The starting design is a 92-residue minibinder modelled against a PadR N-terminal domain-containing transcription regulator from Alphaproteobacteria.

Target sequence: MTELEGAILTLLYVEGSMTAYGVRRAFLDSPSSFWSASAGAIYPALNRMERAELVVGEDATRGNRPARSLSLTESGKSAVLEWVKDVFTAIGPGFDPFRLRAPMWMQLNPEERGALKQELEAGVVRRINAIDAIDPGHPDAIRHALERIQQEARLEWIRKTL

Starting design: MDLDIEIEENSFLDVITFTFEGKEKKAYLDEGNGVFFFVFSDDENGSKYLTIFYDFDKNEILSVEAVNVTDEQKEFAFEVMKEVVEYYKEKQ

Here is the predicted structure of the unmutated complex.
Amino acid sequence: MTELEGAILTLLYVEGSMTAYGVRRAFLDSPSSFWSASAGAIYPALNRMERAELVVGEDATRGNRPARSLSLTESGKSAVLEWVKDVFTAIGPGFDPFRLRAPMWMQLNPEERGALKQELEAGVVRRINAIDAIDPGHPDAIRHALERIQQEARLEWIRKTL
Amino acid sequence: MDLDIEIEENSFLDVITFTFEGKEKKAYLDEGNGVFFFVFSDDENGSKYLTIFYDFDKNEILSVEAVNVTDEQKEFAFEVMKEVVEYYKEKQ
Repeated sequence: MTELEGAILTLLYVEGSMTAYGVRRAFLDSPSSFWSASAGAIYPALNRMERAELVVGEDATRGNRPARSLSLTESGKSAVLEWVKDVFTAIGPGFDPFRLRAPMWMQLNPEERGALKQELEAGVVRRINAIDAIDPGHPDAIRHALERIQQEARLEWIRKTL
Repeated sequence: MDLDIEIEENSFLDVITFTFEGKEKKAYLDEGNGVFFFVFSDDENGSKYLTIFYDFDKNEILSVEAVNVTDEQKEFAFEVMKEVVEYYKEKQ
């Protein structure tokens, strides 16, 4: 599951069915220049996801021509739930992985959200500890210092919000 | 111009396969919304693309959005679009 595919599945899960053009518009309207620039990848990704049976088209009548909305299959729902709960990718260096996942995290039932909160906290703490064990003379030391601050901000957010 | 294209209808998008400069390329049609989306880049981020908004009832282009495509790619996409429009007219 790519981050783009996970973001599409999250959009459909949270906002419900929409046309393929509607999905593309949602990404074009993103305040993230990375995600708005990914608009060229949307239709190819949707085609792959349909072949993988994660999404399916439904008939919807609008105006003069029938339009098709796409929605999650049961496999698509399971895939997005698994993807948003994957701690390794959620706390990783991707393009704003908390922003992508947070809408669906807030829709989890209290028991699932509580379990995820604990797993995210533990993962972030482990990553902070791993950073602290790296030689300060490492060629990437400036990026490690930046990441440490980012992980502490994630930890604060997790504790206050989830 | 005779174009060798293949059209595959699926549940919410039609996939159009064509050849440009000896390489296989794909376009996508959201027929209900009148959107043709041509991908000319080979990368997974889709950095080179063209969107044609087409009115199937008036048989006219409403607008075009081009990102990092050449004029030659744009003109070729128009020819592919015309063939696809004729394909759907013959099905009716």

The binder lays a sheet across the target's helices. From a loop, its Phe12 reaches a largely hydrophobic pocket formed by the target's Ala20, Leu46, Glu50, Val55, Gly57 and Leu70. Binder Tyr28 and Phe37 rest against target Tyr43, while binder Glu8, Glu31 and Glu65 form salt bridges with target Arg51, Arg65 and Arg24, respectively. All structures and outcomes here come from computation, not from experiment.

## Trial 1: positions 32 and 51

Changing binder Gly32 to Gln and Thr51 to Phe is predicted to weaken binding. Gln32 settles against the target's Ala67 and Arg68, which glycine hardly reached. Phe51 meets target Tyr21 and Arg24, but has no hydroxyl to keep threonine's hydrogen bond to that arginine. Binder Asn10, Phe12 and Phe37 also lose contacts, so the added packing may not repay its cost.

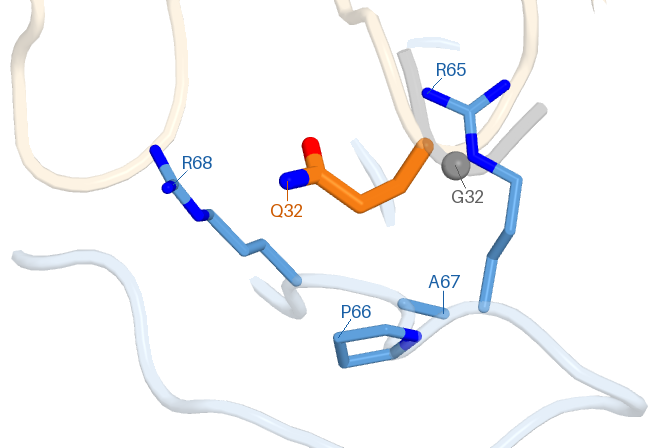
Gly32 to Gln beside target Arg65, Pro66, Ala67 and Arg68, with the old side chain gray, the new one orange and target residues blue. Here and below, any dashes link polar atoms that lie close in one sampled model; the description keeps to bonds found in a majority of the models.

## Trial 2: positions 31 and 37

With binder Glu31 to Arg and Phe37 to Tyr, the modelled interface deteriorates. The charge reversal removes the salt bridge to target Arg65. Tyr37 still lies against target Arg24 and Tyr43, but leaves Gly40 and gains no hydrogen bond. Neither substitution appears to replace what it gives up.

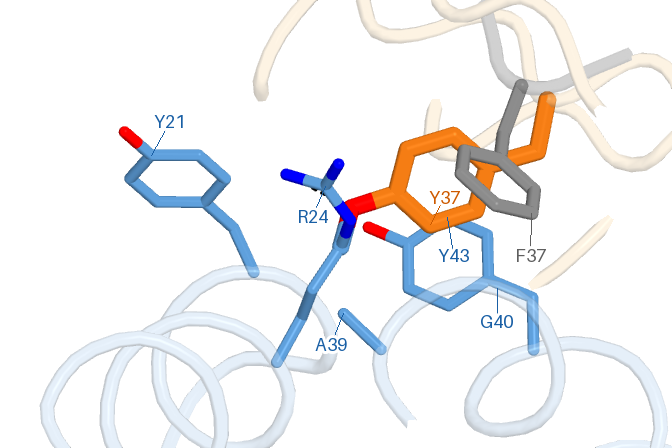
Phe37 to Tyr among target Tyr21, Arg24, Gly40 and Tyr43.

## Trial 3: positions 37, 49 and 57

A binder carrying Phe37 to Trp, Tyr49 to Phe and Asp57 to Val is inferior by the score. The larger Trp37 touches target Ala39 instead of Gly40, and Phe49 covers target Gly40 as tyrosine did. Val57 cannot make aspartate's hydrogen bond to target Asn64. That loss may contribute, as may binder Asn10 losing its bond to target Asn47.

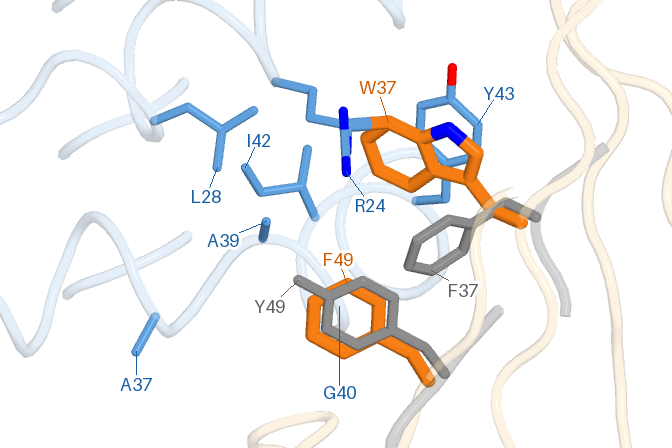
Phe37 to Trp and Tyr49 to Phe near target Arg24, Ala39, Gly40 and Tyr43.

## Trial 4: positions 30, 31 and 33

Together, binder Asp30 to Asn, Glu31 to Asp and Asn33 to Phe are predicted to destabilize the complex. Asn30 hydrogen-bonds to target Tyr43 instead of the Tyr21 backbone. The shorter Asp31 loses target Arg65, and Phe33 leans on that arginine rather than on Tyr21. Binder Asp14 gains salt bridges, but binder Glu65 loses its own, and the trade is evidently unfavorable.

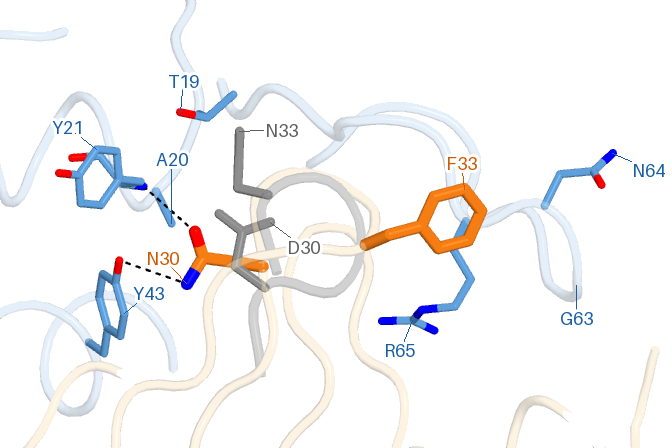
Asp30 to Asn and Asn33 to Phe near target Tyr21, Tyr43 and Arg65.

## Trial 5: positions 11, 33 and 35

The binder substitutions Ser11 to Ala, Asn33 to Leu and Val35 to Ala make the modelled interface deteriorate sharply. Without a hydroxyl, Ala11 forfeits hydrogen bonds to target Glu50 and the Gly57 backbone. Leu33 stays on target Tyr21, but the small Ala35 falls short of it, and binder Asp30 releases its backbone. Trimming side chains probably loosens both patches.

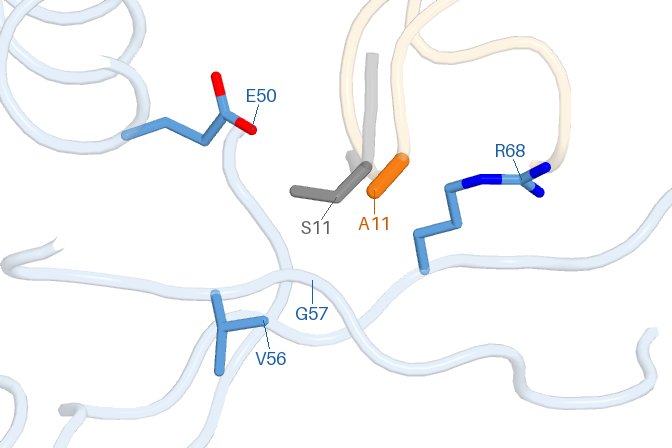
Ser11 to Ala beside target Glu50, Gly57 and Arg68.

## Trial 6: positions 30 and 31

Changing binder Asp30 to Glu and Glu31 to Arg is predicted to strengthen binding. One carbon longer than aspartate, Glu30 keeps the hydrogen bond to the target's Tyr21 backbone and adds bonds to the Ala20 backbone and to Tyr43. A carboxylate suits this spot, where backbone NH groups near the start of a helix can act as donors.

Arg31 gives up the salt bridge to target Arg65 and finds no lasting partner. Glu30 is therefore the likelier source of the gain, though it is not tested alone. Both substitutions are carried forward in the best design so far.

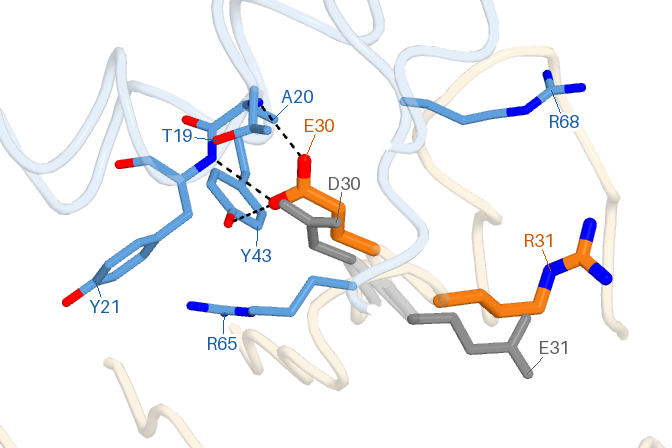
Asp30 to Glu and Glu31 to Arg near target Ala20, Tyr21, Tyr43 and Arg65.

## Trial 7: positions 33 and 37

Binder Asn33 to Gly with Phe37 to Tyr is far inferior by the score to the best design so far. Tyr37 keeps phenylalanine's packing and adds a hydrogen bond to the target's Gly40 backbone. Gly33 loses only glancing contacts, and binder Val35 slips off target Tyr21. These changes hardly explain so large a drop, though glycine may make the loop too flexible.

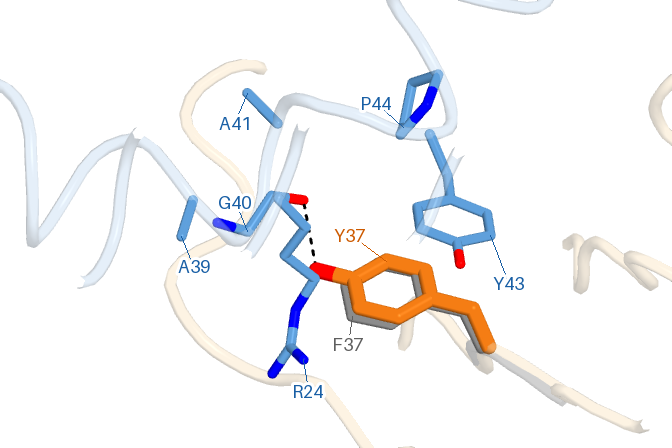
Phe37 to Tyr beside target Arg24, Gly40 and Tyr43.

## Trial 8: positions 15 and 30

Binder Val15 to Asn and Glu30 to Arg are predicted to destabilize the complex severely. No reliable pose emerges, so the new contacts are unknown. Val15 only grazed target Asn47, whereas Glu30 was hydrogen-bonded to target Ala20, Tyr21 and Tyr43. A bulky cation probably fits badly among these donors, although asparagine could also disturb the binder's strand.

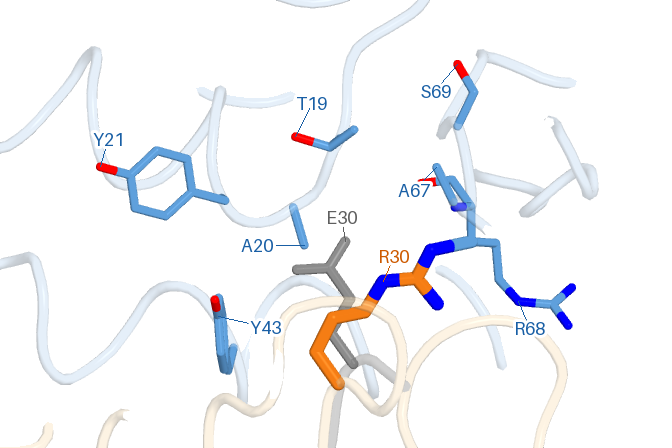
Glu30 to Arg near target Ala20, Tyr21 and Tyr43.

## Trial 9: positions 30 and 37

The modelled interface deteriorates greatly with binder Glu30 to Gln and Phe37 to Leu. Gln30 retains bonds to target Tyr21 and Tyr43, but loses the charge and the bond to the Ala20 backbone. Leu37 no longer reaches target Arg24, which binder Thr51 now touches. The missing carboxylate, the missing aromatic ring or both may be responsible.

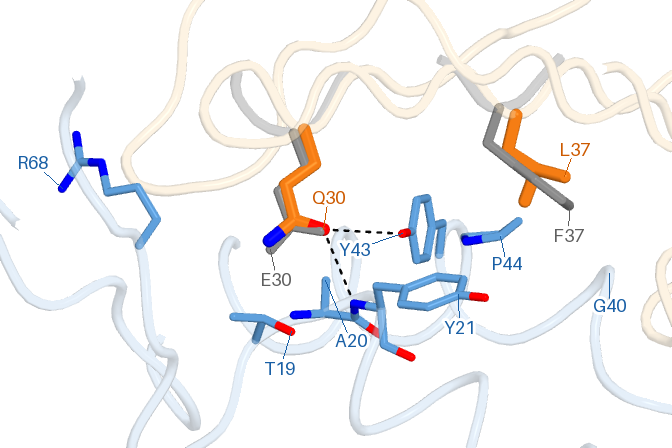
Glu30 to Gln and Phe37 to Leu near target Ala20, Tyr21, Gly40 and Tyr43.

## Trial 10: positions 10 and 65

Changing binder Asn10 to Asp and Glu65 to Arg is predicted to weaken binding. Asn10 made only light contact, but Asp10 presses a negative charge against target Glu50. At binder position 65, arginine ends the salt bridge with target Arg24. Both substitutions plausibly worsen the match of charges.

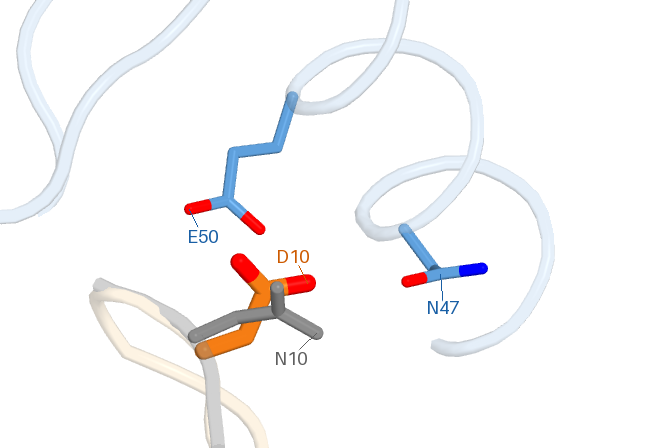
Asn10 to Asp beside target Asn47 and Glu50.

## Trial 11: positions 8 and 13

Binder Glu8 to Asn and Leu13 to Val give a design that is inferior by the score. Neutral Asn8 loses the salt bridge to target Arg51, and the shorter Val13 keeps target Tyr43 but not Ala20. Neighboring binder Phe12 parts from target Val55 and Gly57, suggesting a looser fit in the pocket that gains elsewhere do not offset.

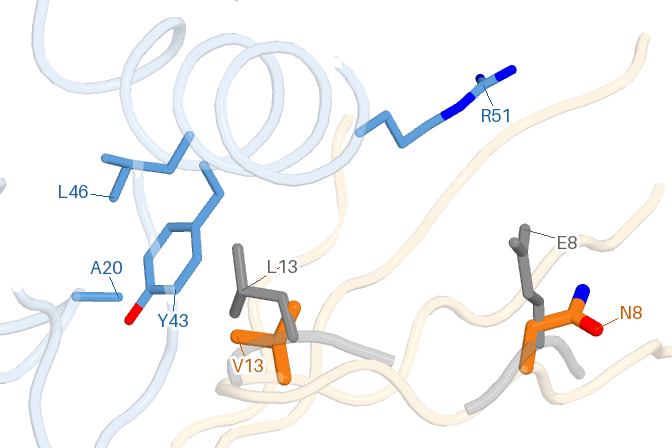
Leu13 to Val and Glu8 to Asn near target Ala20, Tyr43 and Arg51.

## Trial 12: positions 12, 13 and 39

With binder Phe12 to Ile, Leu13 to Arg and Val39 to Ile, binding is predicted to weaken drastically. The model yields no trustworthy placement. Val39 merely brushed target Pro44, but Phe12 filled the pocket and Leu13 covered target Ala20 and Tyr43. Removing the ring and putting a charge beside it may dismantle this hydrophobic anchor.

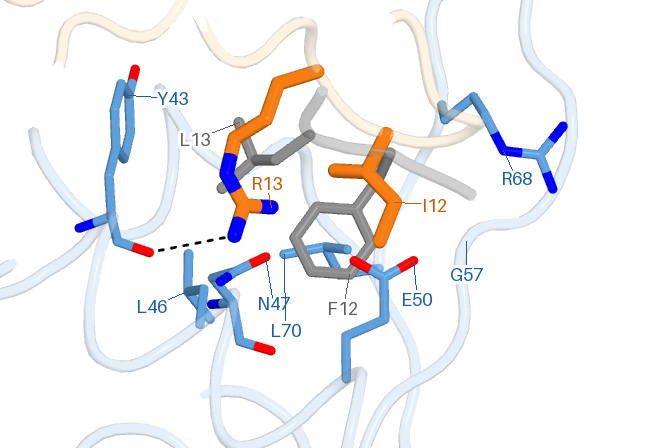
Phe12 to Ile and Leu13 to Arg near target Tyr43, Leu46, Glu50 and Leu70.

## Trial 13: positions 32, 37 and 41

With binder Gly32 to Gln, Phe37 to Tyr and Ser41 to Ala, the modelled interface improves. Gln32 lies along target Ala67 and Arg68 and hydrogen-bonds to the Arg68 backbone. Tyr37 packs against target Tyr21 and Tyr43, and now hydrogen-bonds to Arg24. Ala41 offers a small nonpolar surface to target Pro44, where serine had no steady contact. Binder Asn33 also gains a backbone-to-backbone bond with target Pro66, although binder Leu13 and Val35 lose packing.

Gln32 and Tyr37 both appeared in inferior designs without these particular bonds, so their value probably depends on their neighbors. All three substitutions enter the best design so far, and none can be credited alone.

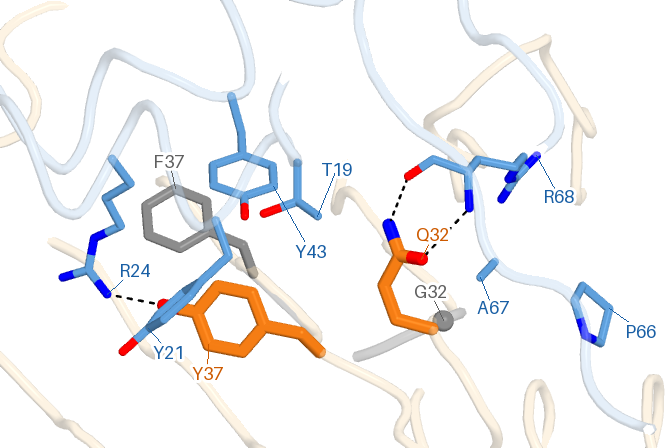
Phe37 to Tyr and Gly32 to Gln near target Tyr21, Arg24, Tyr43 and Arg68, with the old binder laid onto the new pose.

## Trial 14: positions 33 and 51

Binder Asn33 to Gly and Thr51 to Phe are predicted to destabilize the complex markedly. Gly33 loses the backbone bond to target Pro66. Phe51 packs against target Arg24 and Tyr43, where threonine only skimmed Arg24. The binder shifts, and its Phe12 leaves target Leu46 and Val55. A more flexible loop or the added bulk could be displacing it.

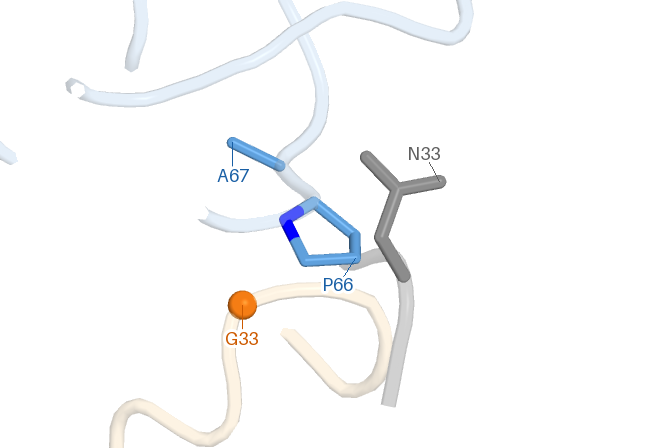
Asn33 to Gly beside target Pro66 and Ala67, with the old binder laid onto the new pose.

## Trial 15: positions 13, 30 and 39

The combination of binder Leu13 to Met, Glu30 to Met and Val39 to Trp is far inferior by the score. Met13 adds contact with target Asn47, and Trp39 trades target Tyr43 for Pro44. Met30 touches target Ala20 and Tyr43 but makes none of glutamate's hydrogen bonds. The pose moves and binder Asn33 releases target Pro66. Nonpolar bulk seems a poor replacement for these polar links.

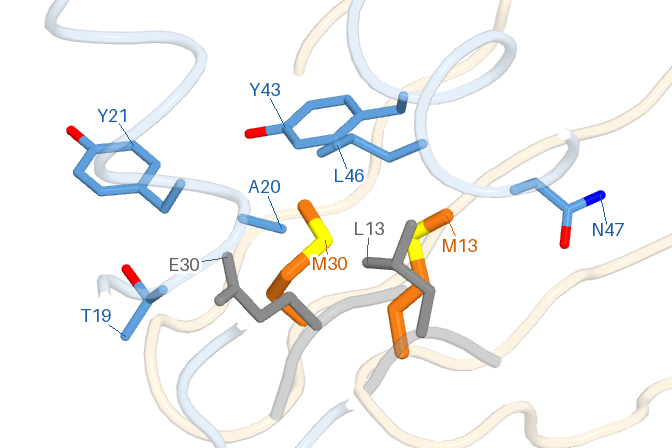
Glu30 to Met and Leu13 to Met near target Ala20, Tyr21, Tyr43 and Asn47.

## What this target wants

The best design overall comes from trial 13 and carries Asp30 to Glu, Glu31 to Arg, Gly32 to Gln, Phe37 to Tyr and Ser41 to Ala. It is superior to the start by the score, and its interface is predicted with confidence.

Final design: MDLDIEIEENSFLDVITFTFEGKEKKAYLERQNGVFYFVFADDENGSKYLTIFYDFDKNEILSVEAVNVTDEQKEFAFEVMKEVVEYYKEKQ

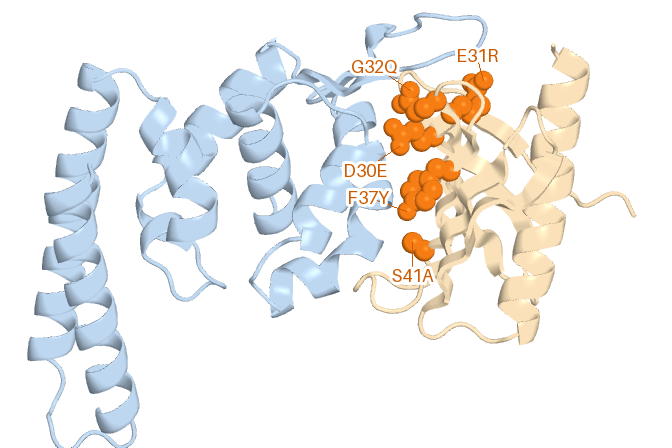
The whole final complex, with the target pale blue, the binder pale orange and side chains that differ from the start as orange spheres.

The predictions favor an aromatic anchor at binder position 12, flanked by the Ser11 hydroxyl and nonpolar Leu13. They favor glutamate at binder position 30, facing the target's Ala20 and Tyr21 backbone and Tyr43. Around target Tyr43 and Pro44, they favor the binder's Tyr28 and Tyr37 rings with compact Val39 and Ala41, while binder Gln32 and Asn33 engage the target's backbone at Arg68 and Pro66.

The target's arginines suit acidic partners, here binder Glu8, Asp57 and Glu65. Binder Arg31 sits near the like charge of target Arg68 and may simply be tolerated.

Since substitutions always come in groups, the cautions are inferences. The predictions disfavor an acid beside target Glu50, glycine at binder position 33, phenylalanine at 51, and losing either the ring at 12 or the carboxylate at 30.